# Side-chain changes in a minibinder for a bacterial nuclease domain

The target was a bacterial Phage-Barnase-EndoU-ColicinE5/D-RelE like nuclease 4 domain-containing protein.

Target sequence: MHTIYDCVTSFCPLLDTEYHLVLGRKGTAVELTIRFGKKDCFHLMGLQYLTDMPNLSRDRGKIFDEIREKKITQRQVEASDHYHKIAERVDLFPYLEDLFDSNDTIFKYNEKINAFSMIQADYLMKNRIQNKNVFLFLAKDKKAEYYFCRSFFPEEKRDYTKNQASWTLLFKKKIRLSTGEETILFDRLSKK

Starting binder: SRRRRFRRKVDSAKILLRTARKNGIPLESILRLLEEIGADAVAQAVRESPELRRFYDAGMRAMQ

A model of the two together, with the target as the first chain:
Amino acid sequence: MHTIYDCVTSFCPLLDTEYHLVLGRKGTAVELTIRFGKKDCFHLMGLQYLTDMPNLSRDRGKIFDEIREKKITQRQVEASDHYHKIAERVDLFPYLEDLFDSNDTIFKYNEKINAFSMIQADYLMKNRIQNKNVFLFLAKDKKAEYYFCRSFFPEEKRDYTKNQASWTLLFKKKIRLSTGEETILFDRLSKK
Amino acid sequence: SRRRRFRRKVDSAKILLRTARKNGIPLESILRLLEEIGADAVAQAVRESPELRRFYDAGMRAMQ
């Protein structure tokens, strides 16, 4: 079982990472640029569900640092009556980079189709990790340049992809921002 | 409308051409893809533009 320390440790390389995707559907192409921030990690672990822990009602970037520095610990969060709500999400979280490095099924997300959910996002990715289907939601503010991860969780009873428009992956590149190193993860554009 | 559909094809072609140039992908591969996705008129316009082909080729050498 992974810990919240494992989560923030696994997320550190992603802070230095950008993904660039090109998607296609019905004669249209779009591009997505994805980046990661310290406060995204808080929400992706599900720490907002630990409503009985007032020390988590602070700046989420600082909470990331305090977990990394072992000032906020796994034992402390497991004392929450609500930890069971996030335990599986925390356990799967350290595979997030592997999810982004693999080729997913990608959908243009329309939240109005899924009346059972309050999630507002622009894209939905579905992948398998440890023999589980997982959903990852991407969103972008209108004026922002980059997409961010809004939500991440394993599939339970709801198929969030039902009736959503799937888009074909045409190109995917991973960039290490500090070095400029690029890795092409998928390339349908070059066809040999 | 037909005008809106054509504009989406032009915008899509711009994304694909810029991506290909940045990443060293041969121009002919993108032209075939444009035809595959139904943007034949855009692909032909690119083929008929010596300036764009020269610009693309110069960018390819810089990426090599």

All structures and binding changes described here were computed, and none was measured.

## 1. L16K

Compared with the starting design, the first parent, the L16K mutant was predicted to bind far more weakly. Leu16, in the binder's first helix, had rested against the target's Ala29; with lysine, the model could not place the binder reliably. A small nonpolar contact probably offered nothing to repay the cost of shielding a charge from water.

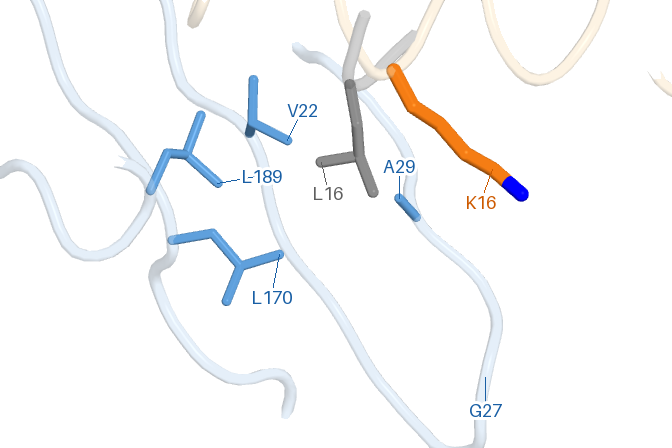
L16K laid onto the parent's pose near target Val22, Ala29 and Leu189, with the old side chain gray, the new one orange and target residues blue. Each close-up shows one of several predicted models, with close polar atoms joined by dashes; only those that persist from model to model count as bonds in the text.

## 2. S12V and I25T

Together, S12V and I25T were expected to weaken binding greatly, and the docking became uncertain. The binder's Ser12 had contacted target Thr28 and hydrogen-bonded to the backbone of Ala29, while its loop residue Ile25 had lain against target Phe171, Leu189 and Ser190. Valine lacks serine's hydroxyl, and threonine is smaller and more polar than isoleucine, so either mutation could have been responsible.

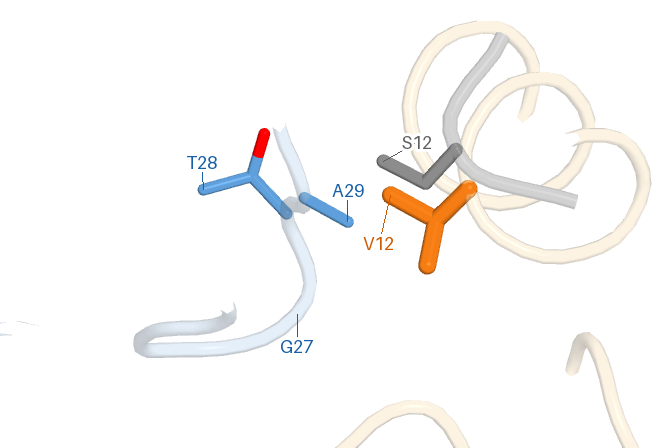
S12V beside target Gly27, Thr28 and Ala29.

## 3. K9R

With K9R, the modelled binder held the target about as tightly as before. Lysine and arginine alike only grazed the target's Gly27 from the first helix. The binder's Arg8 gained a contact with target Thr28, without evident benefit. The parent was retained.

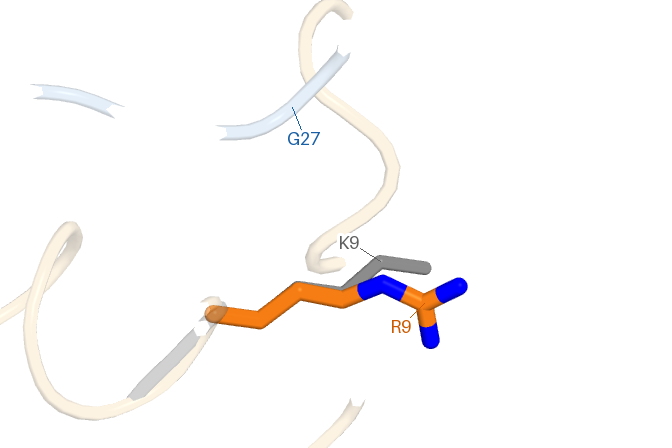
K9R near target Gly27.

## 4. I15V

Predicted affinity for the I15V mutant stayed about the same. In the binder's first helix, Ile15 had touched target Val30 and Glu31, whereas the shorter valine reached only Glu31. The lost contact apparently mattered little, but the mutation was not kept.

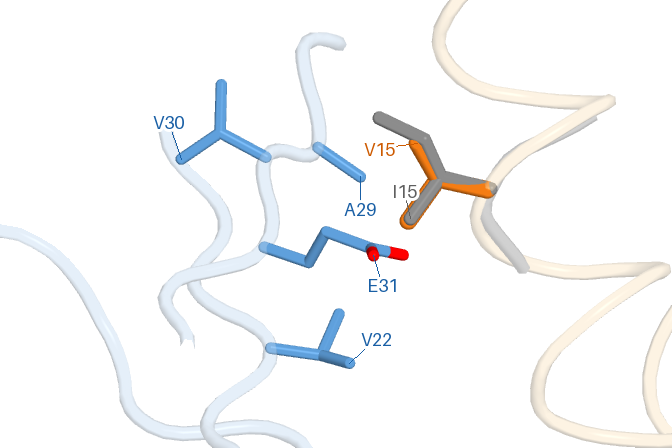
I15V beside target Val22, Ala29, Val30 and Glu31.

## 5. R8N

With R8N in place, computed binding was essentially unchanged, and the parent stood. The binder's Arg8 had merely brushed target Thr28, and asparagine found no lasting partner. This position seemed peripheral to recognition.

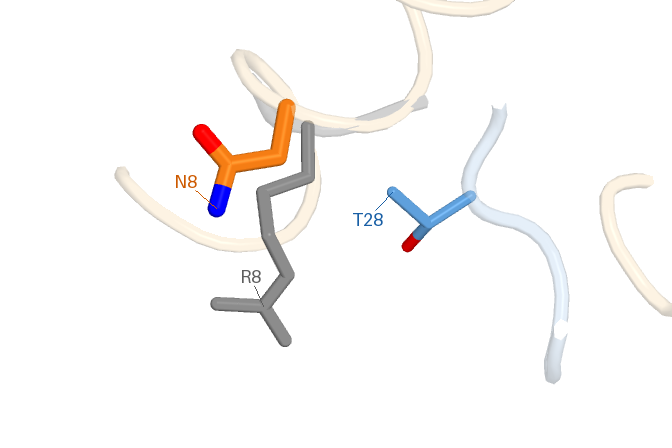
R8N near target Thr28.

## 6. I15V and I25V

The pairing of I15V with I25V hurt predicted binding and left the binder's placement unresolved. Because I15V alone had been tolerated, suspicion fell on I25V, or on the two acting together. One carbon fewer in the binder's loop may have left target Phe171 and Leu189 poorly covered.

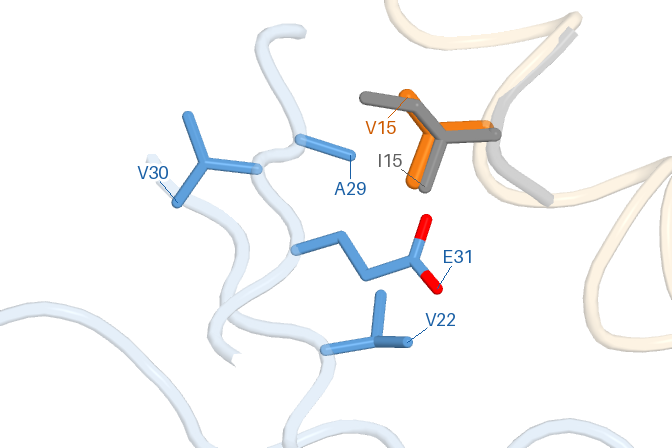
I15V with target Val22, Ala29, Val30 and Glu31.

## 7. N23S

Against the parent, the N23S mutant was predicted to be the weaker binder. Late in the binder's first helix, Asn23 had leaned on target Phe171 and hydrogen-bonded to Lys173. The mutant gave no dependable complex to inspect, but serine, although also polar, was probably too short to do both jobs.

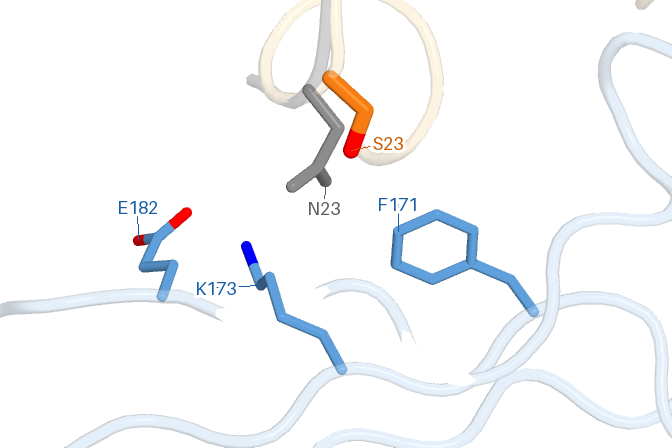
N23S near target Phe171, Lys173 and Glu182.

## 8. K9Q and L16K

Combining K9Q with L16K was expected to weaken binding sharply, and no well-defined binding mode emerged. Binder Lys9 had only skimmed target Gly27, while Leu16 had supplied the nonpolar contact with target Ala29. L16K had been similarly damaging alone, so it sufficed to explain the result, and glutamine offered no rescue.

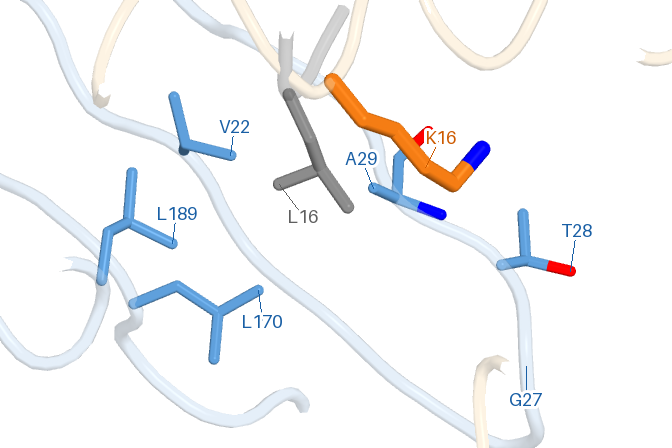
L16K laid onto the parent's pose near target Val22, Thr28, Ala29 and Leu189.

## 9. I30V and R32E

Carrying I30V and R32E, the modelled binder bound much as before, and neither mutation was adopted. In its second helix, shortening Ile30 reduced a contact with target Leu189 to a light touch. Arg32 had just reached target Lys191, and glutamate formed no lasting interaction there, despite its complementary charge.

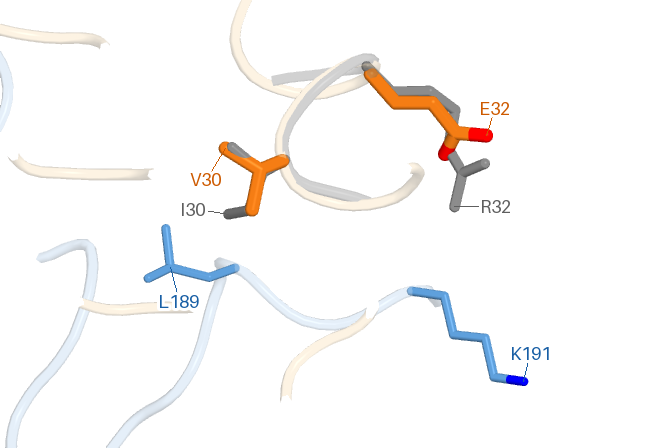
R32E and I30V near target Leu189 and Lys191.

## 10. K22R and I25L

With K22R and I25L, predicted affinity rose greatly, and this mutant became the parent. Neither lysine nor arginine at binder position 22 engaged the target consistently, and Leu25 kept only target Leu189 of isoleucine's three partners. Binder Ile15 gained target Val22 and Ala29, while binder Thr19 and Ile37 lost target Val22 and Gly27, respectively. The first helix may have settled differently, but the contacts did not explain so large a gain or assign it to either mutation.

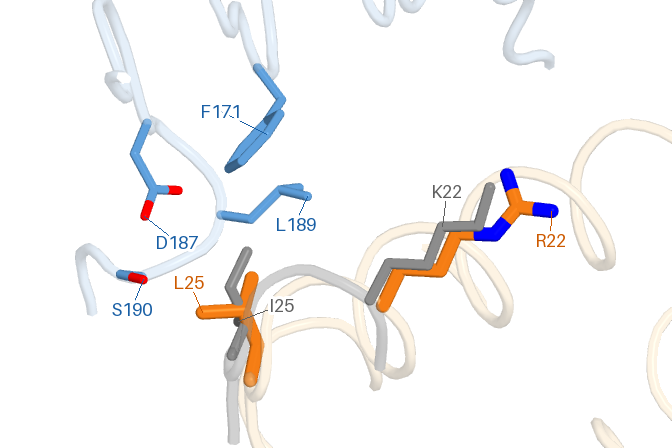
I25L and K22R with target Phe171, Asp187, Leu189 and Ser190.

## 11. L25A and L33A

With L25A and L33A in place, computed binding was far poorer, and the binder's position became doubtful. Its Leu25 had sat against target Leu189, and Leu33, in its second helix, had lightly touched target Leu170 and Leu189. The two truncations probably stripped nonpolar cover from this patch and may also have loosened the binder's fold; their effects could not be separated.

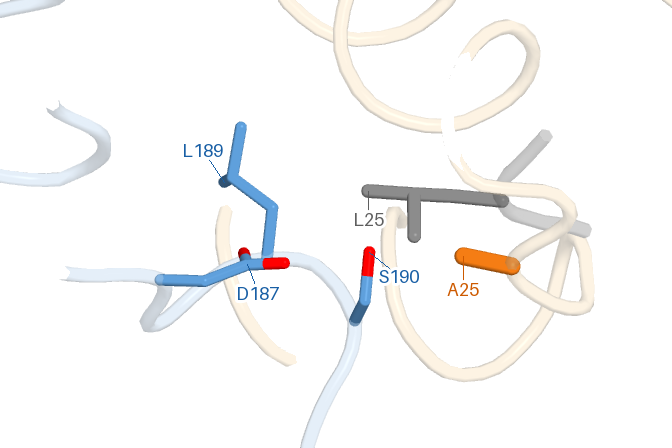
L25A near target Asp187, Leu189 and Ser190.

## 12. I15Y

The I15Y mutation severely hurt predicted binding, leaving no trustworthy arrangement of the two chains. Binder Ile15 had fitted against target Val22, Ala29, Val30 and Glu31, all on strands. Since the smaller valine had been tolerated earlier, the likeliest explanation was that tyrosine's ring was too bulky for the space between helix and strands.

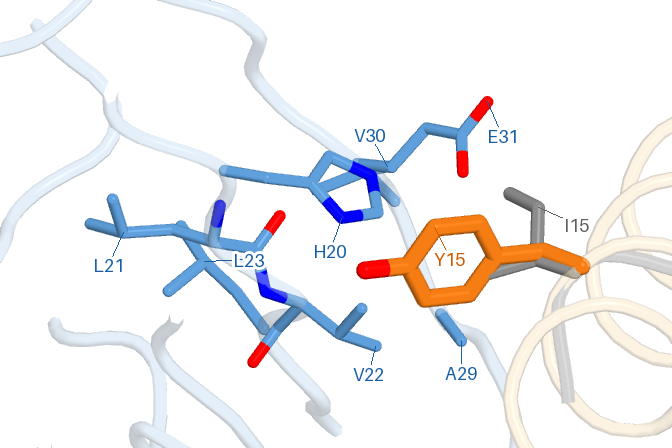
I15Y laid onto the parent's pose among target His20, Val22, Ala29, Val30 and Glu31.

## 13. K9E and L25R

Relative to the parent, the mutant with K9E and L25R was predicted to bind much more weakly. Binder Glu9 grazed target Gly27 as lysine had. Arg25 kept target Leu189 and formed a salt bridge with Asp187. Binder Ser29 gained packing and a backbone hydrogen bond with target Leu189, and binder Leu33 reached target Arg188.

However, binder Ile15 lost target Ala29, and binder Ile30 lost target Leu189. The new polar interactions may not have repaid the lost packing and the charge beside a hydrophobic patch, although K9E could also have contributed.

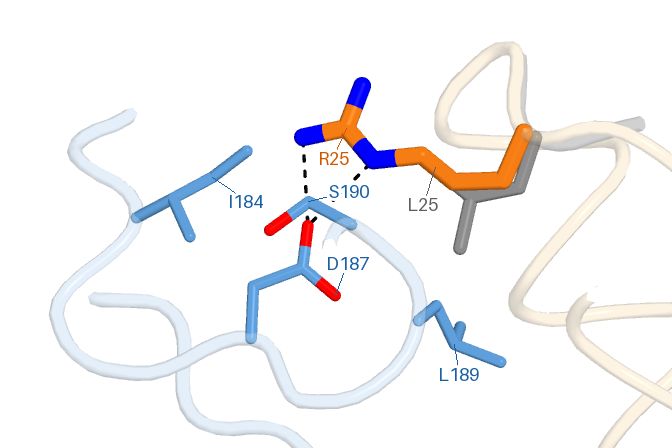
L25R with target Ile184, Asp187, Leu189 and Ser190.

## 14. V46L and A62R

Together, V46L and A62R were expected to strengthen binding, and both passed into the new parent. These positions, in the binder's third and fourth helices, had no regular contact with the target before or after. Binder Leu25 did gain target Phe171, suggesting an indirect effect through the fold, but neither mutation was tested alone.

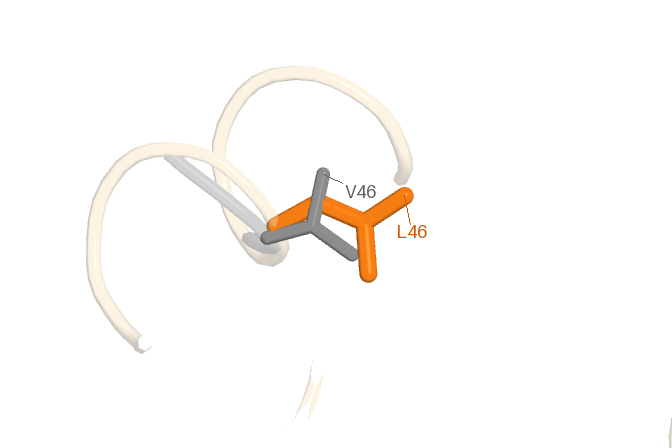
V46L, with no target residue close enough to be drawn.

## 15. L25I

Once L25I was introduced, the modelled binder held the target more tightly, and the mutation was kept. The restored isoleucine met target Phe171 and Leu189, as leucine had. Binder Thr19 gained target Leu189 and binder Ser29 gained target Ser190, while binder Leu33 lost target Leu170. Isoleucine's branching near the backbone may have seated the loop and its neighbors better. This reversal also suggested that K22R had driven the gain in mutant 10, although the background had since changed.

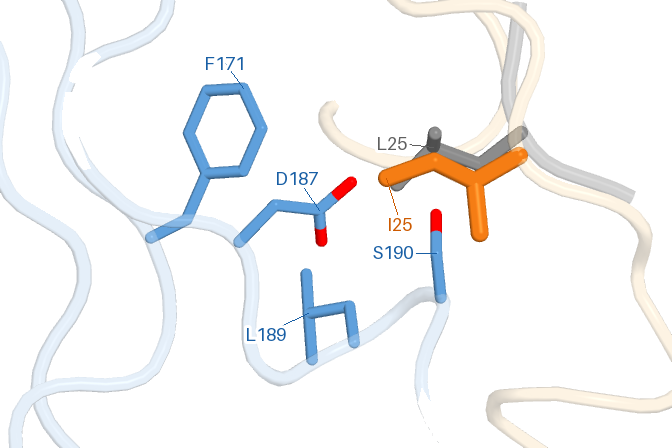
L25I beside target Phe171, Asp187, Leu189 and Ser190.

## What the predictions favored

The best design was mutant 15, which differed from the start by K22R, V46L and A62R and was predicted to bind far better, with a well-defined interface.

Final binder: SRRRRFRRKVDSAKILLRTARRNGIPLESILRLLEEIGADAVAQALRESPELRRFYDAGMRRMQ

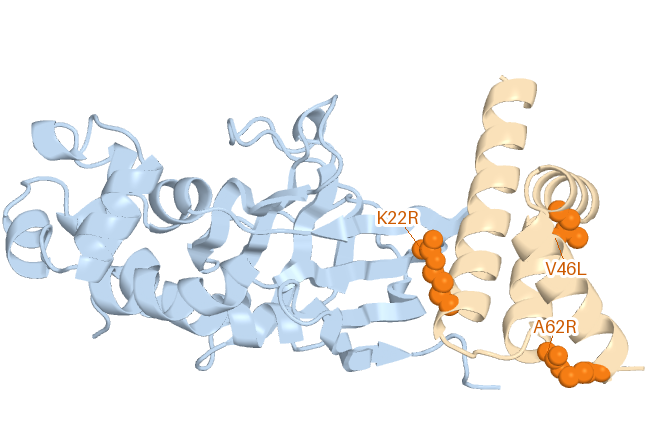
The final complex, with the target pale blue, the binder pale orange and side chains that differ from the start as orange spheres.

None of the retained mutations made steady contact with the target, so the predictions favored preserving the contact residues while varying the structure behind them.

Along the target's Val22 and Thr28 to Glu31, they favored a compact aliphatic side chain at binder position 15 and leucine at 16. Binder Ser12 hydrogen-bonded to the target's Ala29 backbone and binder Arg18 paired with target Glu31, though neither was tested in isolation.

Around target Phe171 and Leu189, they favored a large aliphatic residue at binder position 25, preferably isoleucine, and asparagine at 23 to reach target Lys173. Binder Thr19, Ser29 and Ile30 completed the interface, while positions 8, 9 and 32 each tolerated a substitution.

The changes to avoid were lysine at binder position 16, a bulky ring at 15 and a shorter side chain at 23. Evidence from paired mutations also argued against small, polar or charged residues at 25, even one that formed a salt bridge.